Designing a nanobody against an Alicyclobacillus DinB-like protein

The target was a DinB-like domain-containing protein from Alicyclobacillus, and the sequence used may represent just one domain of it. The binding site was a mostly helical surface, bordered by loops, where hydrophobic side chains lay beside a group of arginines and lysines.

Target sequence: MDSFAFVESTHRETLAVIDSATDEEFNASPGAGRWSVAQVLEHIWKTDMSIIPVFRRAAKDRRPYTGTPKGVERAADRSVKLEAPEFIRPSDEPRSRDALRQALEDARRTLIESARALGGPEELARLAAPVPHPVLGELSLREWLEFVGYHERRHVAQAREALEAVRRA

Starting nanobody (VHH) sequence: QVQLVESGGGLVQAGGSLRLSCAASGSISRIYEMGWYRQAPGKQRELVAAINYFKRTDYADSVKGRFTLSRDNAKNTVYLQMNSLKPEDTAVYYCNVDAPTDYWGQGTQVTVSS

Modelled complex:
């Protein structure tokens, strides 16, 4: 599965969680210290919004990638601590399910369009990201795109667990 | 129509300071990021500093600790405070507002003499 097909697939998984939850389940707390479904999805949205500039900056200042792959699939491994920066942590406020769904769709569409404007997966692999990833270091643009998918997969699993916990309560 | 108005460039001795400003006029939809790029003669344009939708700032390694980007949301204005300037900072500095439409200023010359 190419990198674009991958992130489209993980996006569909995210939307499926949204569509399967009732409005009440969406914002319900799954327990102390745990994010609700809405909070997990808000974090995914903030992450996409924060990554859009990676691709759009690269379009303004194209630079060849000369590094080596960093194993971005680790972002899906929930046993590895990849701490989110404070600015992309979700809020404590309830979210409209429909409004968040639309925000997620708009952000993912923009992210994919911005990446495609630079080329296909092989061209993205030859382009350096303009800033290092805070944990993984210097990445190619293809690795940044794949990170989006792996990071989302991690949080889809978390959202499904939150939904299951709310349903058992 | 959106216009970016840059100001604050000029000639300064090494070790000096300048403050660039960029004011956006008109209606701008969702802004992904605002910031500054620079281009020296014969060199590729490079990012200097940017502030994203959630107000995280990023800096080029060559300017970290010397330059500070700030934003006045009420005025749709970004400022670049440039301290401890070096001859290597000599370039045309371009304001950029990245939204669904990508906006660029006309550029302002910064010249740092030794």

None of these binders was made or assayed, so structures and outcomes alike are predictions. Residues are numbered sequentially along each chain, without an antibody numbering scheme.

In the starting model, binder Y32 in CDR1 and Y53 and F54 in CDR2 gathered around target M49. Binder E33 and D58 formed salt bridges with target R57, while in CDR3, D98 paired with target R56 and K60, and D102 with target K60. The binder's framework also met that lysine through Y37, R45 and W104. Both chains had an arginine at position 56.

1. The first candidate combined F54W and D58N in CDR2, and its predicted binding strength was far lower than that of the starting design. Binder F54 had rested against target W45, K46, M49 and F87, and binder D58 had touched target V131 besides pairing with R57. Tryptophan adds bulk and asparagine removes a charge, but the variant could not be placed reliably on the target, so neither change could be singled out. The starting design remained the running best.

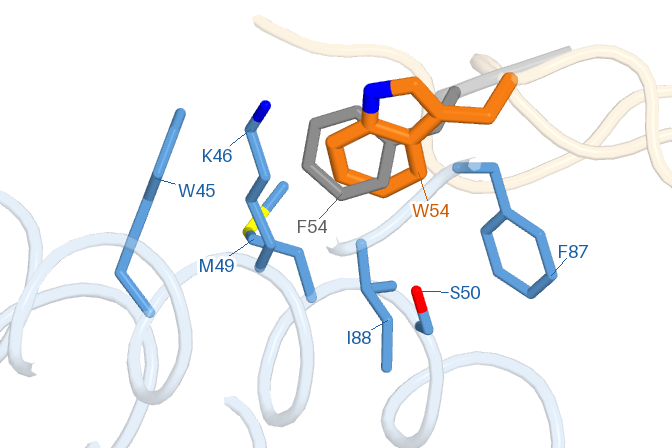
F54W is shown with the old side chain in gray, the new one in orange, and target residues including W45, K46, M49 and F87 in blue. Only one of the repeated predictions is pictured each time, with dashes for its possible hydrogen bonds; the description keeps to bonds found in a majority of the models.

2. The modelled interaction made by the Y32S variant lost a great deal of strength against the running best. The CDR1 tyrosine had lain against target M49, I52, R56 and T110, whereas serine found no lasting partner. Binder Y53 also lost target M49, and binder Y37 and R45 lost target K60. The large ring probably filled a space that serine could not, helping to seat the rest of the nanobody.

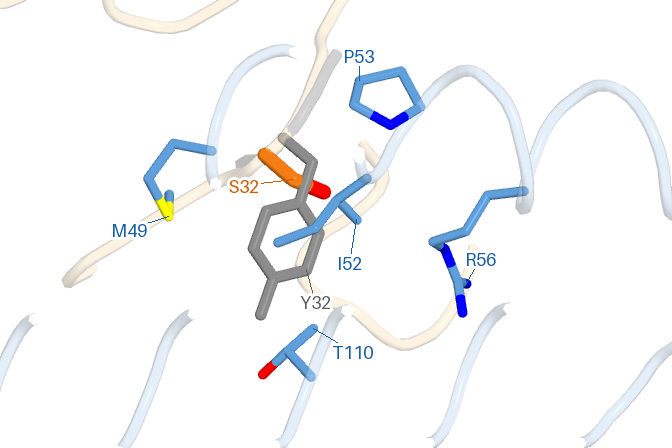
Y32S is shown beside target M49, I52, P53, R56 and T110.

3. With Y32E and F54W in place, predicted binding fell steeply. Both original rings had touched target M49, and no dependable arrangement of the new complex emerged. A carboxylate near hydrophobic side chains may have been costly, and tryptophan may have been too bulky, but there were no new contacts by which to judge either idea.

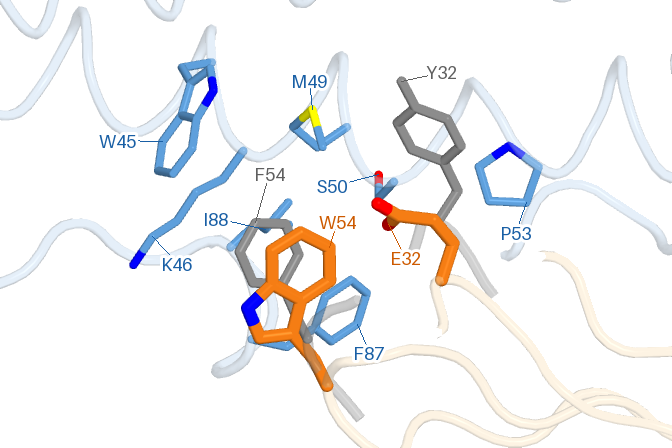
Y32E and F54W appear with target residues including W45, M49, P53 and F87.

4. Computed binding strength for the candidate carrying F54L and D102Y was far lower than for the running best. Leucine kept target K46 and F87 and reached I88, but lost W45 and M49. In CDR3, tyrosine replaced the salt bridge to target K60 with packing against R56 and K60 and a hydrogen bond to that arginine's backbone. Binder Y37 and R45 also let go of target K60. The new contacts apparently could not offset the combined losses.

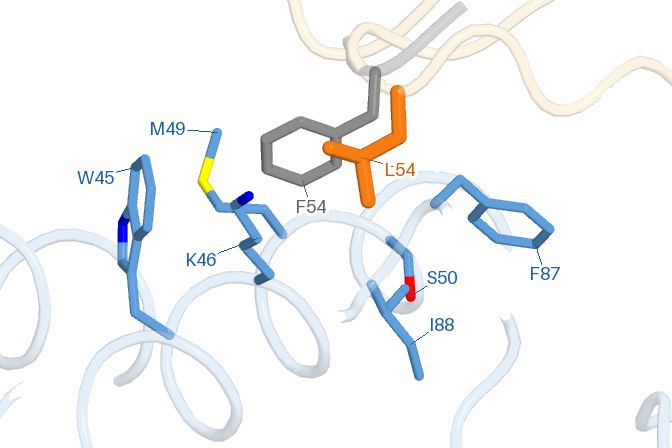
F54L is drawn among target W45, K46, M49, S50, F87 and I88.

5. The interaction made by the variant with A50S in CDR2 and N96L in CDR3 was predicted to lose strength. Alanine had only grazed target R57, and serine formed a hydrogen bond with it. Leucine stayed against target K60 but could not keep the asparagine's hydrogen bond. Elsewhere, binder Y32 and A99 lost target R56, and binder E33 lost target P53. Removing a polar partner from the lysine was a plausible cost, although neither change was tried alone.

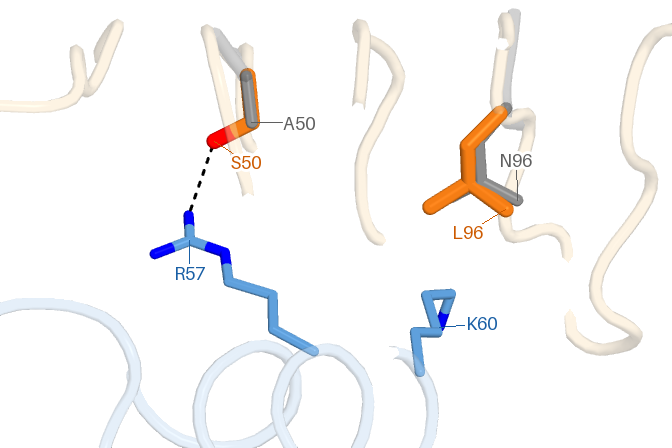
A50S and N96L are shown with target R57 and K60.

6. With A99S in place in CDR3, predicted binding stayed about level. Alanine and serine both hydrogen-bonded to target R56 through the binder's backbone, which probably explained why an added hydroxyl mattered so little. The change was not kept.

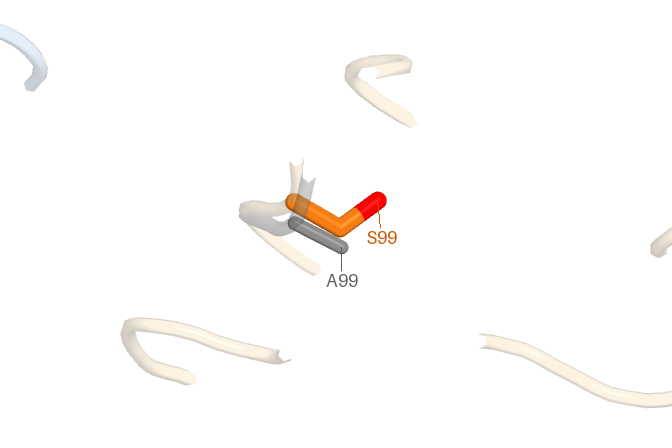
A99S is shown with no target residue near enough to be drawn.

7. Binding strength for the candidate with Y32E and F54I seemed far lower in the model than for the running best. Glutamate merely brushed target R56 and gave up the tyrosine's contacts with M49, I52 and T110. Isoleucine only skimmed target S50 and F87. Neither position now covered target M49, and any attraction between the glutamate and the arginine appeared to be a poor substitute for the lost packing.

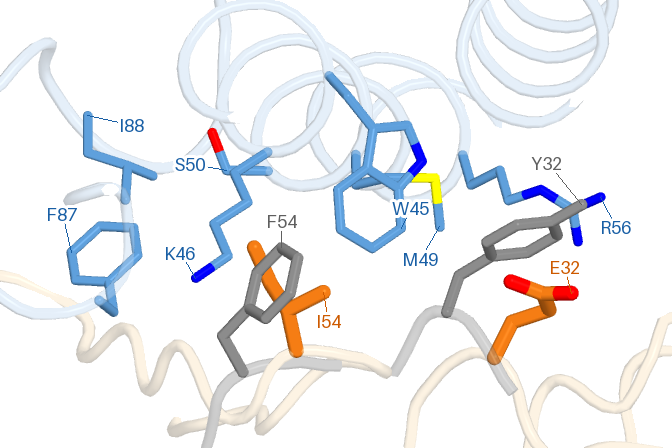
Y32E and F54I appear with target residues including M49, S50, R56 and F87.

8. The predicted interaction made by the D102Q variant lost strength against the running best. The CDR3 salt bridge to target K60 became a hydrogen bond from a neutral amide, and binder R45 lost its bond to that lysine's backbone. This single change suggested that negative charge served better here than polarity alone.

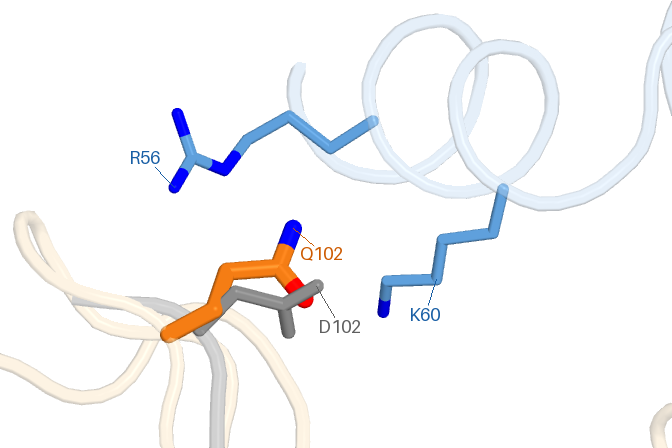
D102Q is shown beside target R56 and K60.

9. With R30T in CDR1 and D58W in CDR2 in place, predicted binding rose. Binder R30 had made no stable contact, and threonine lightly touched target M49. Tryptophan gave up the salt bridge to target R57 but still lay against R57 and V131. A larger nonpolar surface may have suited the valine and the arginine's hydrocarbon stem, while removing binder R30 may have eased repulsion from a positive site. Their shares could not be separated, and both changes entered the new running best.

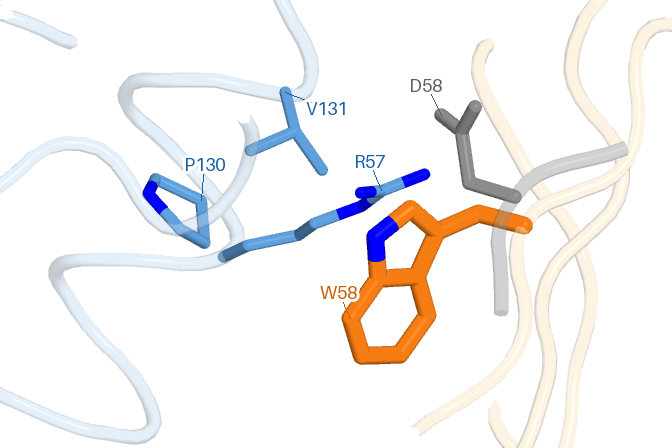
D58W is drawn with target R57, P130 and V131.

10. Predicted binding strength for the W58M variant was higher than for the running best. Methionine touched the same target residues, R57 and V131, while binder L47 gained a backbone hydrogen bond to target D61 and binder N96 settled against target K60. A flexible hydrophobic chain perhaps fitted more easily than the rigid indole, letting the neighbouring framework approach. This candidate, with T30 and M58, became the running best.

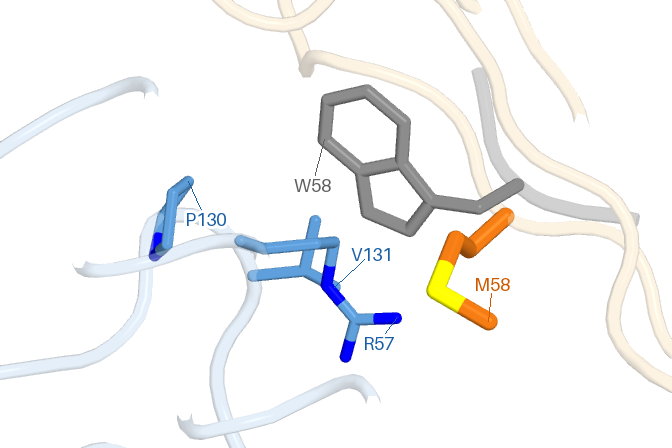
W58M is shown beside target R57, P130 and V131.

11. On this new background, the modelled interaction made by the A99S variant roughly kept the strength of the running best. The backbone hydrogen bond to target R56 again survived. Binder M58 slipped away from target V131 without an evident cost, and alanine was retained.

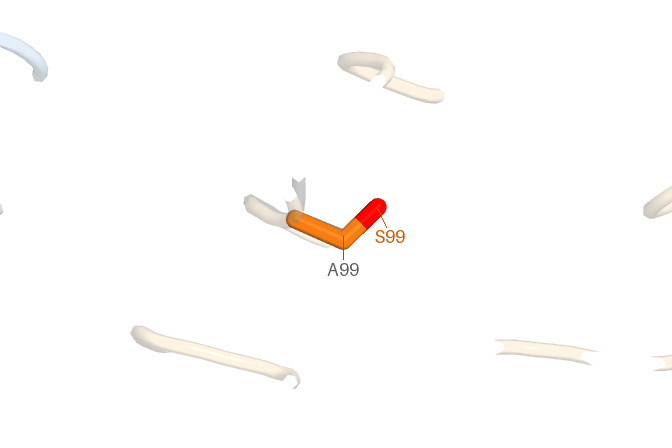
A99S appears without any target residue close enough to draw.

12. With M58D in place, predicted binding fell. Restoring aspartate recovered the salt bridge to target R57 but sacrificed methionine's packing against R57 and V131, along with the bond from binder L47 to target D61. Since binder T30 was unchanged, this comparison isolated position 58, where nonpolar packing seemed to be worth more than an ion pair.

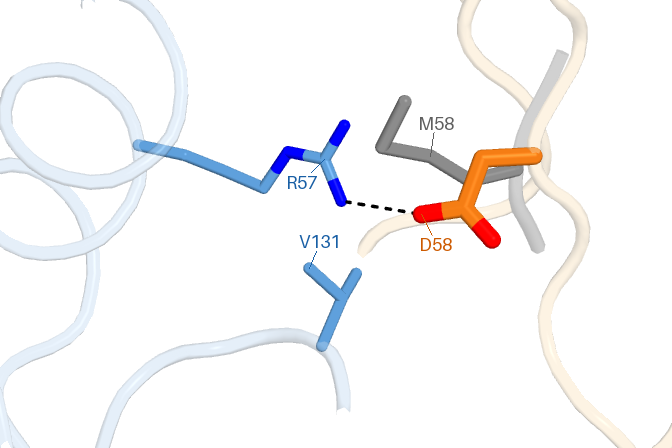
M58D is shown with target R57 and V131.

13. Computed binding strength for the candidate with binder changes R56Q and A99S seemed level with the running best. In CDR2, glutamine leaned on target F87 as arginine had, and serine preserved the backbone bond to target R56. With the contacts unaltered, a similar result was understandable, and neither change was carried forward.

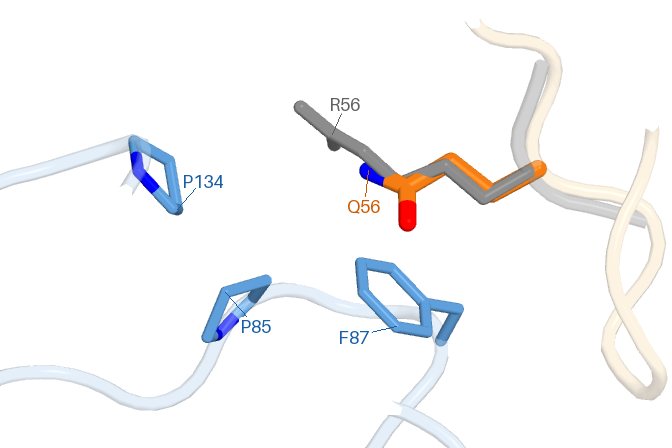
Binder R56Q is drawn with target P85, F87 and P134.

14. The interaction made by the variant with F54V and M58D was predicted to lose strength. Valine touched target K46, S50, F87 and I88 but no longer reached W45 or M49. Aspartate paired with target R57 and this time kept the packing against R57 and V131. The binder's framework lost contacts from Y37 and R45 to target K60 and from L47 to target D61. Either change could have contributed.

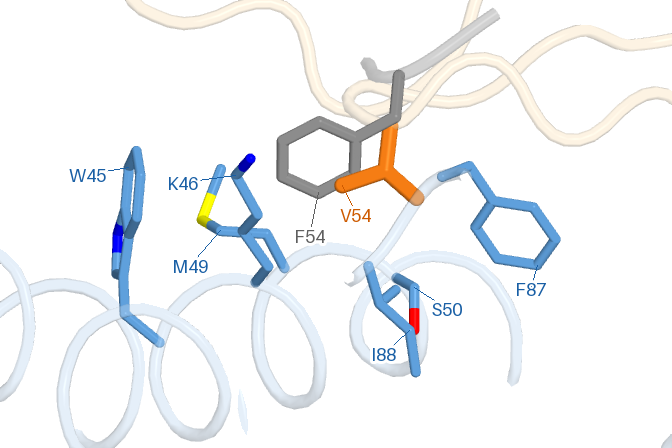
F54V appears among target W45, K46, M49, S50, F87 and I88.

15. With F54V alone in place, predicted binding fell sharply. Valine met target K46, S50 and F87 but again missed W45 and M49, suggesting that a short, branched side chain could not span the patch covered by phenylalanine. Binder Y37 and R45 lost target K60, and binder E33 lost its packing against target R57. The contacts did not clearly explain why the fall was larger than when M58D accompanied this change.

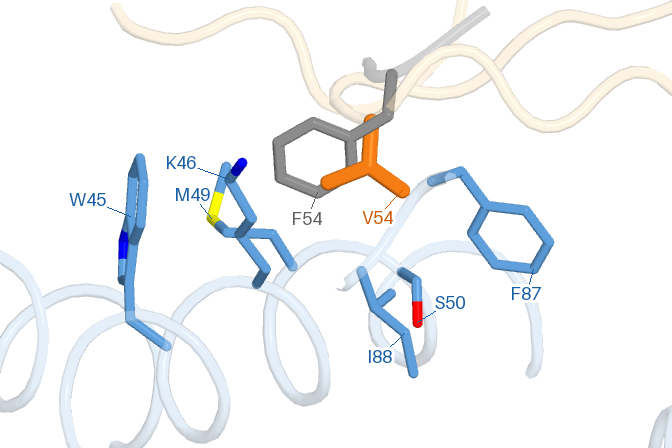
F54V is shown with target residues including W45, K46, M49 and F87.

16. Predicted binding strength for the binder's R56Q variant was about level with the running best. Glutamine again preserved the contact with target F87, which implied that this contact did not need a positive charge. The running best kept its arginine.

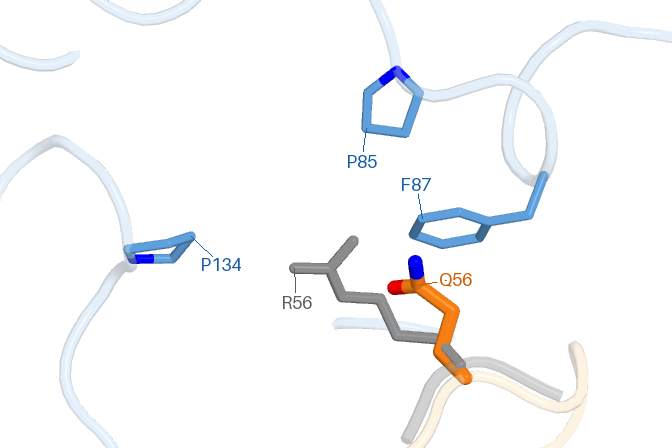
Binder R56Q is shown beside target P85, F87 and P134.

17. The modelled interaction made by the variant with R56G and Y59G, both in CDR2, lost strength. Binder G56 scarcely reached target F87, and G59 lost the tyrosine's faint contact with target V131. Binder N52 came up against target F87, but binder Y37 and L47 lost their links to target K60 and D61, respectively. Two glycines may have loosened the loop as well as removing surface, though their separate effects were unknown.

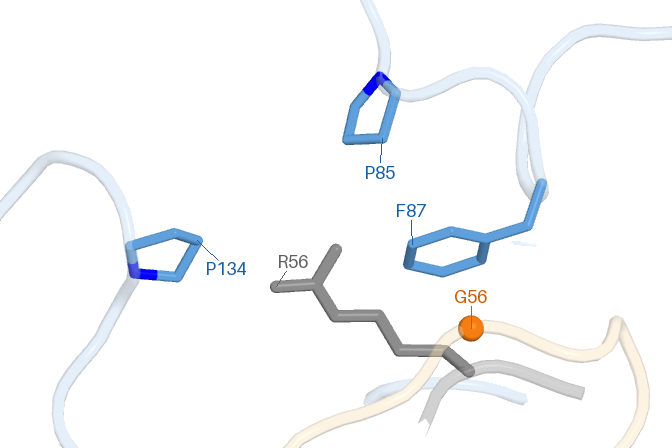
Binder R56G appears with target P85, F87 and P134.

18. With Y32R and Y53F in place, predicted binding fell a long way. In the running best, binder Y32 lay against target M49, I52 and T110 and hydrogen-bonded to T110. Arginine lost these contacts and brought a positive charge close to target R56. In CDR2, phenylalanine kept target M49 but lost W45. Repulsion and lost packing were likely causes, but the loss could not be assigned to one change.

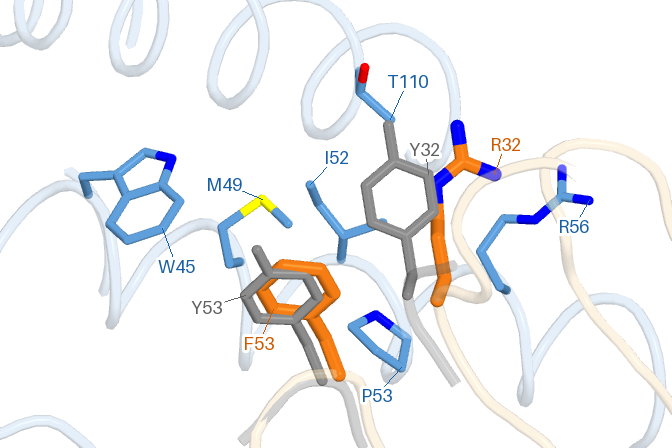
Y32R and Y53F are drawn with target residues including W45, M49, I52, R56 and T110.

The best design overall was candidate 10, which differed from the start by R30T and D58M. It was predicted to bind more strongly than the starting nanobody, and its interface was modelled with confidence.

Final sequence: QVQLVESGGGLVQAGGSLRLSCAASGSISTIYEMGWYRQAPGKQRELVAAINYFKRTMYADSVKGRFTLSRDNAKNTVYLQMNSLKPEDTAVYYCNVDAPTDYWGQGTQVTVSS

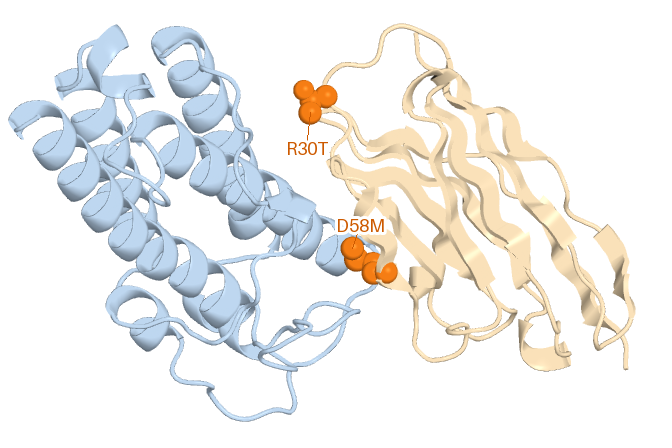
The whole final complex is shown with the target in pale blue, the binder in pale orange, and the side chains changed by R30T and D58M as orange spheres.

The predictions favored a binder that covered the hydrophobic patch around target W45, M49, I52 and F87 with the aromatic residues Y32, Y53 and F54. Single changes supported tyrosine at binder position 32 and phenylalanine at 54, while the case for Y53 rested mainly on its contacts. Every candidate that replaced Y32 or F54 fared worse, so small or charged residues at 32 and aliphatic residues at 54 were best avoided. Tryptophan at 54 also looked unpromising, though it was only tried alongside other changes.

On the positively charged part of the site, the predictions favored keeping the negative charge of binder D102 beside target K60, and possibly the hydrogen bond from binder N96. The binder's acidic E33 and D98 and its framework residues Y37, R45, L47 and W104 also carried contacts, but were never varied. Pairing every charge was not the answer, however: beside target R57 and V131, binder position 58 did best with flexible, hydrophobic methionine, ahead of tryptophan or aspartate. Threonine at binder position 30 belonged to the best design without its own effect being established. Glutamine at binder position 56 and serine at 99 were tolerated without predicted gain, whereas glycines at 56 and 59 together were disfavored.